User: How does a small helical binder grip a surface where charged side chains, exposed backbone and nonpolar patches lie side by side? My target is 50S ribosomal protein L25 from Alphaproteobacteria, and I have a 64-residue minibinder.

Target sequence: MSEITFNANLREKAGKGAARACRREGRIPAVIYGGKKNAVNISLHPVELEKALDLRDFYKSVITISLNGKSEKVVCKDVQFDPVSDMPIHVDFMRN

Starting binder: MSREERERRIREYREAIAELAEIFVERVRRFRASGGESEELMEQVIYYAKQIAKVMRKLEAASQ

Here is the predicted structure of the unmutated complex.
Amino acid sequence: MSEITFNANLREKAGKGAARACRREGRIPAVIYGGKKNAVNISLHPVELEKALDLRDFYKSVITISLNGKSEKVVCKDVQFDPVSDMPIHVDFMRN
Amino acid sequence: MSREERERRIREYREAIAELAEIFVERVRRFRASGGESEELMEQVIYYAKQIAKVMRKLEAASQ
């Protein structure tokens, strides 16, 4: 299994407008859910995500999300892609 | 593909190129502000250049 770490930032705002603003800044909105905790909205760096998506075992891998100096273990449950640019536009993570 | 759908796709490609270009320019500015030394920022500059080129090829194909 490849070791995958994403450097993330918290997003304080949610909703379609906030997600679009995140993408305009060159970041990819994502959510972390599950584990009997509240969902957390984050942003990812596109280059890190694209490199990880090239790994054949990405969807089976346990991923480390680095956020505010803390780490969480997650699994990627879905990636949405923009049909115009083929870029990833949203990621769903579930706590491992 | 209908003429209306083709014209809509062309508008979408143009808008996507413009949005990506704004990010590309911002990353170039940050790279230069770093003294031209940030490998991470240069990697991002190259990434957005590649995405712009990809959408430009789609626009060219749709415009034929």
């Amino acid at each position: 299994m490849s070791e995958i770490t994403f450097n993330a930032n918290l997003r304080e705002k949610a909703g379609k407008g906030a997600a679009r603003a995140c993408r305009r800044e060159g970041r990819i909105p994502a959510v972390i859910y599950g584990g009997k905790k509240n969902a957390v909205n984050i942003s990812l760096h596109p280059v890190e995500l694209e490199k990880a998506l090239d790994l054949r075992d990405f969807y089976k891998s346990v991923i480390t999300i680095s956020l505010n100096g803390k780490s969480e273990k997650v699994v990627c449950k879905d990636v949405q892609f923009d049909p115009v640019s083929d870029m990833p536009i949203h990621v769903d993570f579930m706590r491992n | 593909m209908s003429r209306e759908e083709r014209e809509r796709r062309i508008r979408e490609y143009r808008e996507a190129i413009a949005e990506l270009a704004e990010i590309f320019v911002e990353r170039v500015r940050r790279f230069r502000a770093s003294g031209g030394e940030s490998e991470e920022l240069m990697e991002q500059v190259i990434y957005y250049a590649k995405q712009i080129a990809k959408v430009m090829r789609k626009l060219e194909a749709a415009s034929q």

Expert: It has to cover nonpolar surface while leaving polar groups with partners or access to water. The structures and binding changes here all come from computation, with no laboratory measurement.

In the starting model, the binder's first helix meets target R20, R24, E25 and G26, plus loop residues V84 and M87. Its second helix meets target G26, the loop from V84 to M87, and P46, V47, E50 and K51.

User: What's E22A in the binder likely to do to binding?

Expert: Likely nothing. Neither glutamate nor alanine at this first-helix position keeps hold of the target. Binder E19 gains a salt bridge to target R24 without evident benefit, so the starting design stays.

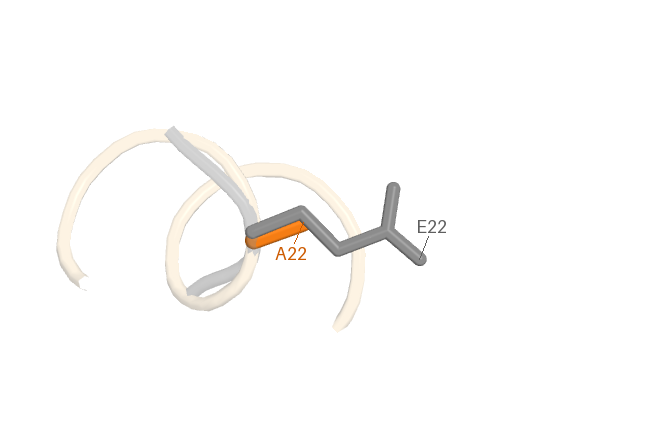
E22A, with no target residue near enough to draw; close-ups show the old side chain in gray, the new in orange and target residues in blue. Throughout, dashed lines are the polar contacts of just the one model drawn; the discussion ignores those that don't recur across predictions.

User: Is the I23M design expected to bind worse?

Expert: Yes, worse, so I23 stays. This first-helix isoleucine rests against target R24 and G26, whereas the methionine design cannot be placed reliably. A compact, branched side chain may fit here better than a long, flexible one.

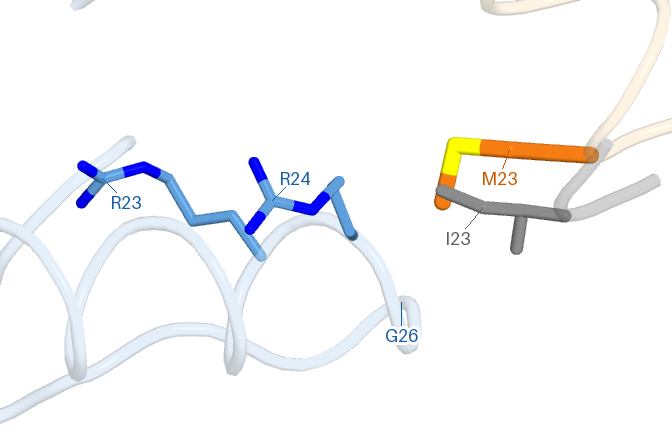
I23M beside target R23, R24 and G26.

User: L20Q: keep or toss, binding-wise?

Expert: Either, as predicted binding is unaffected; L20 stays. Leucine on the first helix lies against target M87, while glutamine only grazes S85 and M87. Binder Q51 gains a hydrogen bond to the target's S85 backbone and binder R27 loses one to G26, so the changes may offset each other.

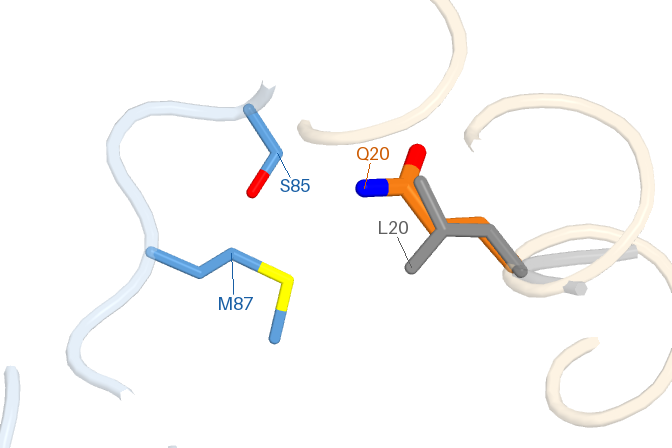
L20Q with target S85 and M87.

User: I'm deciding whether to order Y47H. Is it predicted to bind better or worse than the best design so far?

Expert: Far worse, so Y47 stays. From the second helix, tyrosine covers target P46, V47, E50 and M87 and hydrogen-bonds to E50. Histidine yields no dependable binding arrangement, perhaps because its smaller, more polar ring cannot span that patch.

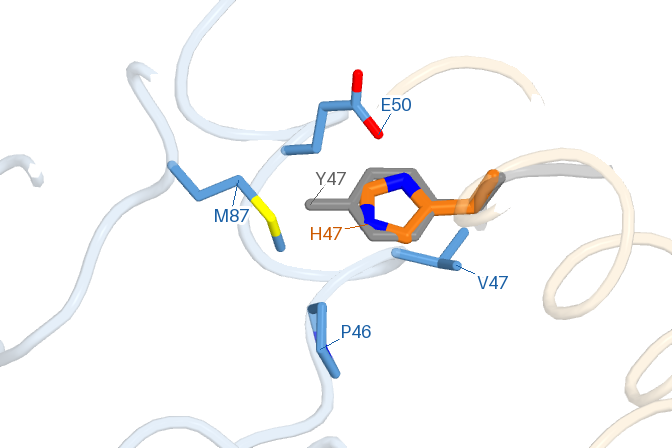
Y47H among target P46, V47, E50 and M87.

User: Does K58E weaken predicted binding?

Expert: Yes, greatly, and it is dropped. Lysine on the second helix forms a salt bridge with target D86 and a hydrogen bond to the V84 backbone. With glutamate, the binder's placement becomes uncertain. A carboxylate cannot donate that hydrogen bond and probably repels D86.

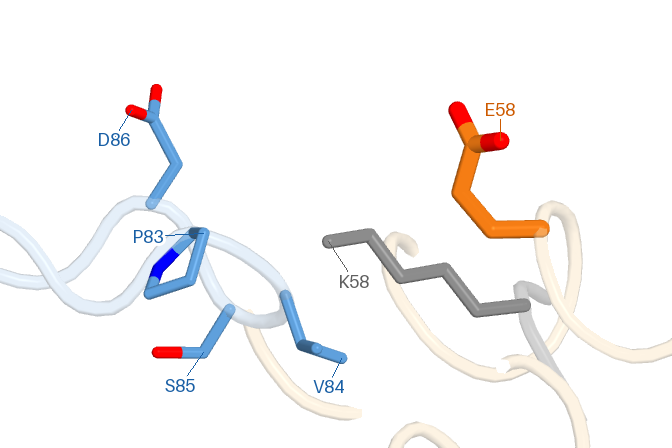
K58E beside target P83, V84, S85 and D86.

User: Could you say whether Q44I is a favourable replacement?

Expert: Yes, it is predicted to be favourable, and becomes the best design so far. Glutamine on the second helix only brushes target V47, but isoleucine settles against H45 and P46, plausibly burying their ring surfaces.

Contacts shift elsewhere too. Binder E22 gains a salt bridge to target R24, while binder R27 and Y48 lean on target E25 and G26, respectively. Binder E19 loses its bridge to target R20, and binder I23 and R27 lose their contacts with target G26.

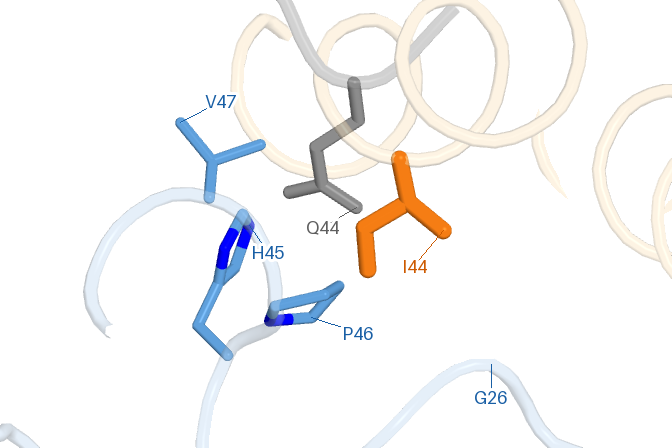
Q44I with target G26, H45, P46 and V47.

User: With I44 in place, what's E22P likely to do to binding?

Expert: Likely diminish it sharply, so E22 stays. The glutamate now pairs with target R24, and proline leaves no trustworthy model of the complex. Since alanine is tolerated in the starting design, the likelier cause is proline disrupting the first helix's backbone hydrogen bonds.

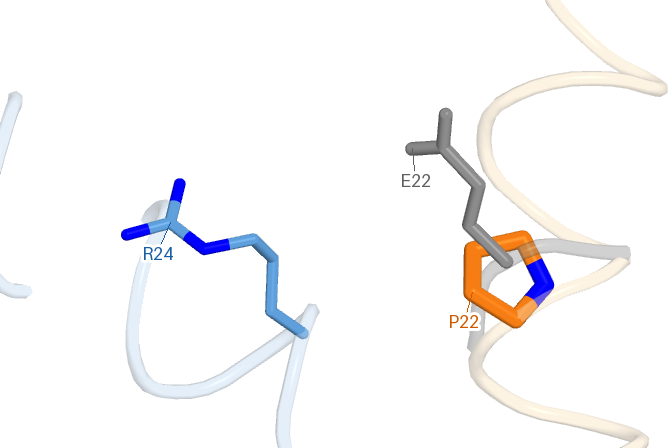
E22P near target R24.

User: Is the L20E design going to bind worse?

Expert: Yes, worse in the prediction, and L20 remains. Leucine's contact with target M87 gives way to a glancing touch on S85. Glutamine loosens that contact without penalty in the starting design, so the negative charge may be the trouble, close to a loop carrying target D86.

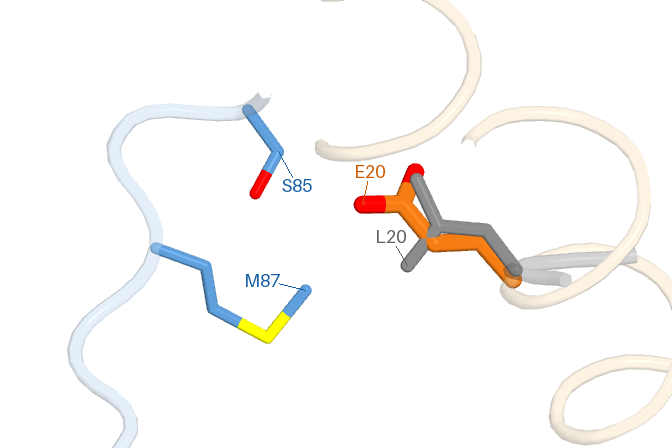
L20E with target S85 and M87.

User: Q51N: keep or toss?

Expert: Keep; predicted binding improves, and N51 joins I44. Both amides sit against target M87 from the second helix, and binder I44 now also reaches target G26. The shorter side chain may let the helix seat more snugly.

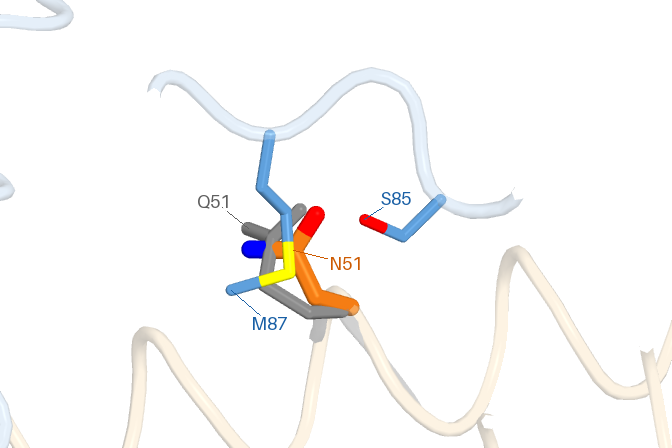
Q51N beside target S85 and M87.

User: Before I order E12Y, should I expect better or worse binding than the best design so far?

Expert: Expect much worse; E12 stays. Both residues touch target V84 from the first helix, while binder E22 loses its salt bridge to target R24. These contacts don't readily explain so large a drop.

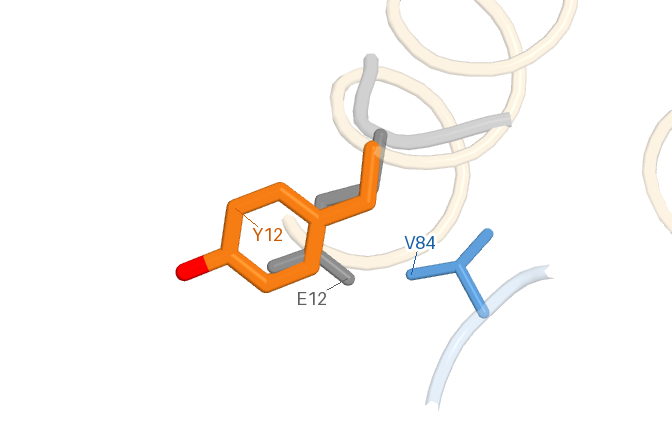
E12Y next to target V84.

User: Does Y47F weaken binding?

Expert: Yes, the predicted loss is large, so tyrosine stays. Phenylalanine still covers target P46, V47, E50 and M87, but lacks the hydroxyl that bonds to E50. Together with the histidine result, this suggests the site needs both the ring's reach and its hydroxyl.

Other shifts may contribute. Binder E40 lets go of target R27 and H45, and binder R27 stops resting on target E25. Binder R30 gains a salt bridge to E25, and binder Y48 a hydrogen bond to the target's G26 backbone.

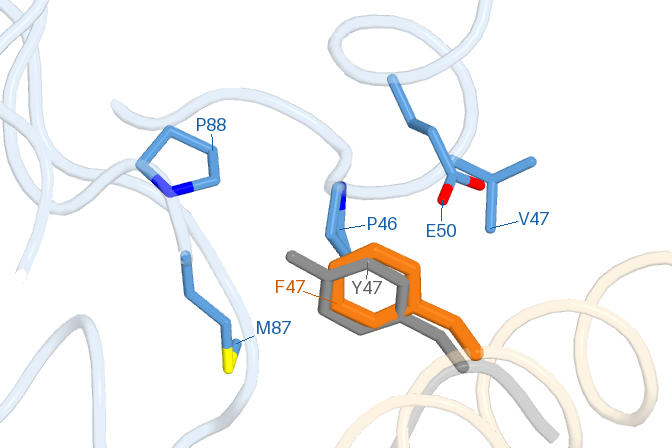
Y47F among target P46, V47, E50, M87 and P88.

User: Is R27N in the binder a favourable replacement?

Expert: Yes, favourable by prediction, and N27 is carried forward with I44 and N51. Asparagine keeps the first helix's hydrogen bond to the target's E25 backbone, though it gives up arginine's packing against that residue. It may make the bond with less flexibility to lose, and removing a positive charge may help near the target's arginines.

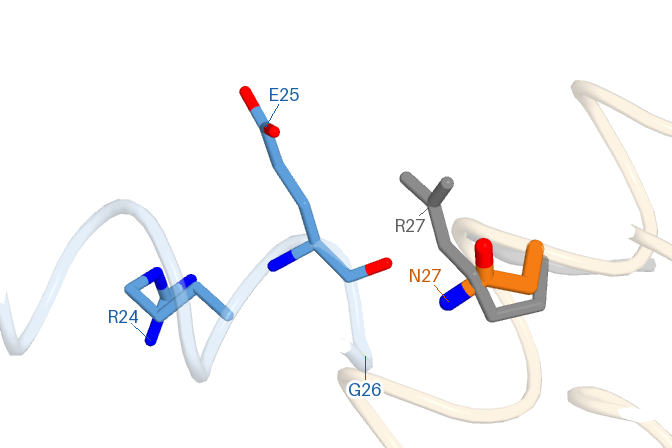
Binder R27N beside target R24, E25 and G26.

User: What's E22A likely to do to binding on this background?

Expert: Again, likely nothing, and it isn't adopted. By now E22 has no lasting target contact, and alanine makes none. The earlier bridge to target R24 seems dispensable.

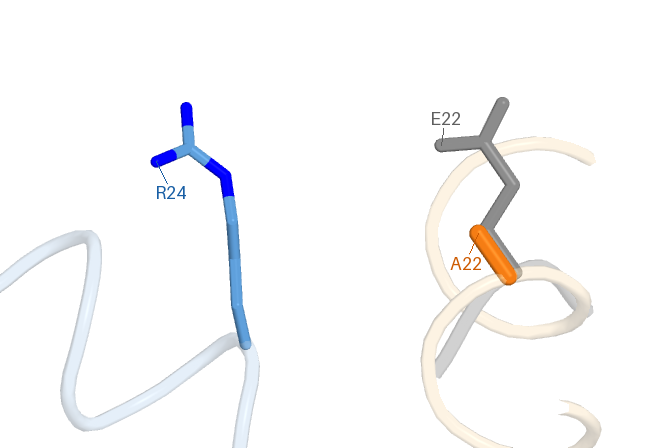
E22A near target R24.

User: Is the A62V design expected to bind worse?

Expert: No, about equally, so A62 stays. Neither residue engages the target from the end of the second helix. Binder E12 loses its contact with target V84 at no apparent cost.

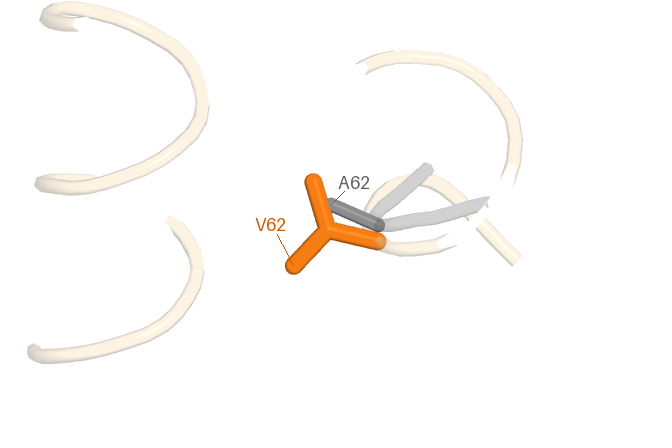
A62V, with no target residue close enough to show.

User: V25A in the binder: keep or toss?

Expert: Either; computed binding is about the same, and V25 remains. Neither side chain makes a steady target contact, and the first helix appears to tolerate the smaller one.

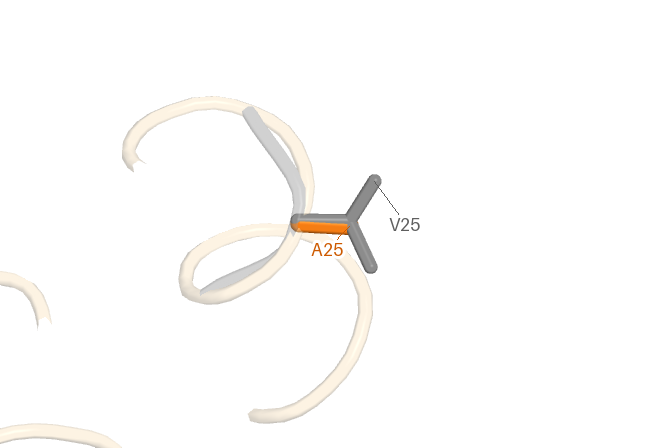
V25A, with no target residue within drawing range.

User: I'm considering ordering I52T. Is its predicted binding better or worse than that of the best design so far?

Expert: Neither, it's about the same, so I52 stays. Although next to binder N51 on the second helix, this position holds no persistent target contact as isoleucine or threonine, which may be why added polarity matters little.

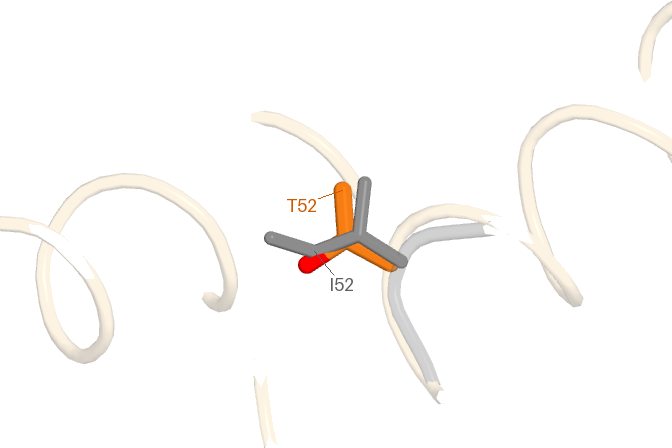
I52T, with no target residue nearby to draw.

User: Does A53G weaken binding?

Expert: No, modelled binding looks unaffected, and A53 stays. Neither residue holds on to the target. Glycine generally makes helices less stable, but any such cost to the second helix doesn't show in this outcome.

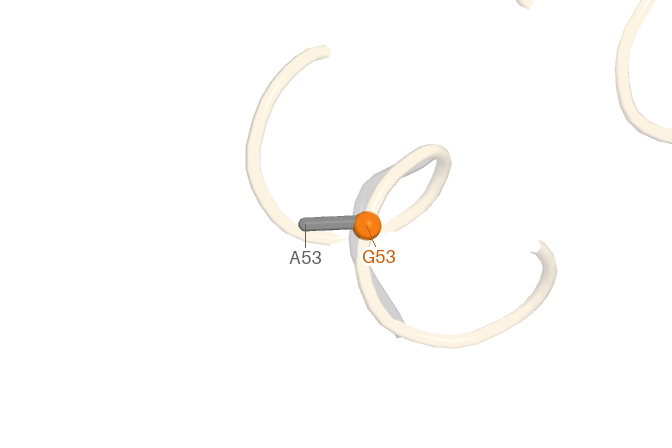
A53G, with no target residue close enough to appear.

User: Would K58R be favourable for binding?

Expert: It is predicted to be neutral, so K58 stays. Arginine preserves the salt bridge to target D86 and the hydrogen bond to the V84 backbone, while binder K54 adds one to the target's S85 backbone. Set against glutamate, this suggests that a positively charged donor is what counts.

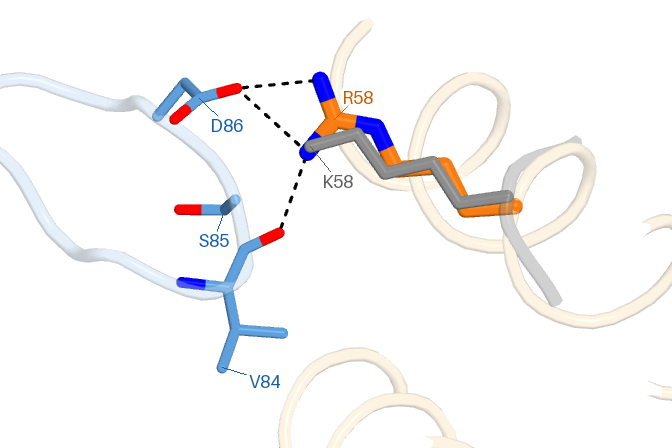
K58R beside target V84, S85 and D86.

User: What's E15A likely to do to binding?

Expert: Likely nothing, and E15 is retained. Neither glutamate nor alanine has a regular target partner at this first-helix position, so the charge seems to contribute little to the interface.

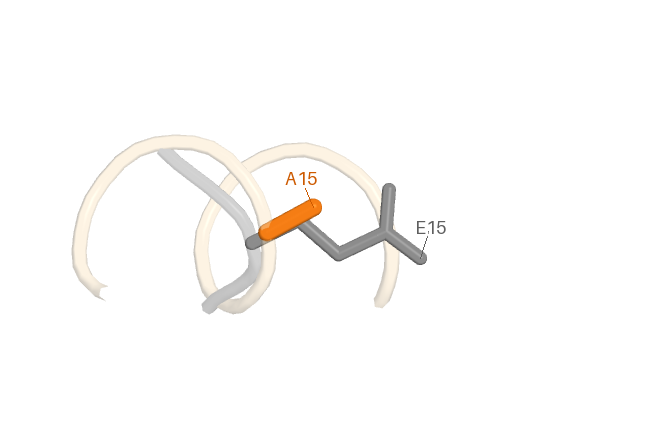
E15A, with no target residue near enough to include.

User: Which design comes out best overall?

Expert: The one carrying R27N+Q44I+Q51N, which is predicted to bind far better than the starting binder and has a confidently modelled interface.

Final sequence: MSREERERRIREYREAIAELAEIFVENVRRFRASGGESEELMEIVIYYAKNIAKVMRKLEAASQ

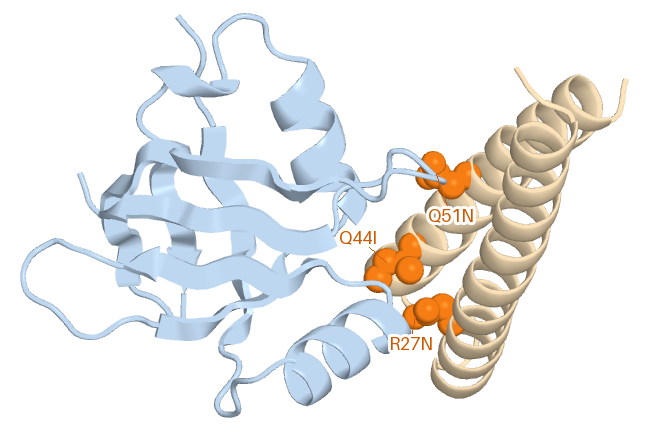
The final complex, with the target pale blue, the binder pale orange and the side chains from R27N+Q44I+Q51N as orange spheres.

User: What does this target want from a binder?

Expert: The predictions favour nonpolar contact combined with well-placed polar bonds. On the binder's second helix, they call for tyrosine at 47, covering target P46, V47 and M87 while bonding to E50, and lysine or arginine at 58, facing target D86 and the V84 backbone. They prefer isoleucine to glutamine at 44, against target G26, H45 and P46, and the shorter amide, asparagine, at 51 beside target M87.

On the first helix, they favour asparagine at 27 for the target's E25 backbone, branched isoleucine at 23 against target R24, and an uncharged residue, leucine or glutamine, at 20. Binder Y13, R30, E40, Y48 and V55 also line the final interface, but no replacement tests their preferences. Binder positions 15, 22, 25, 52, 53 and 62 each tolerate a replacement, though only tried one at a time.

The predictions argue against glutamate at binder positions 20 and 58, histidine or phenylalanine at 47, methionine at 23, tyrosine at 12, and proline within the helix at 22.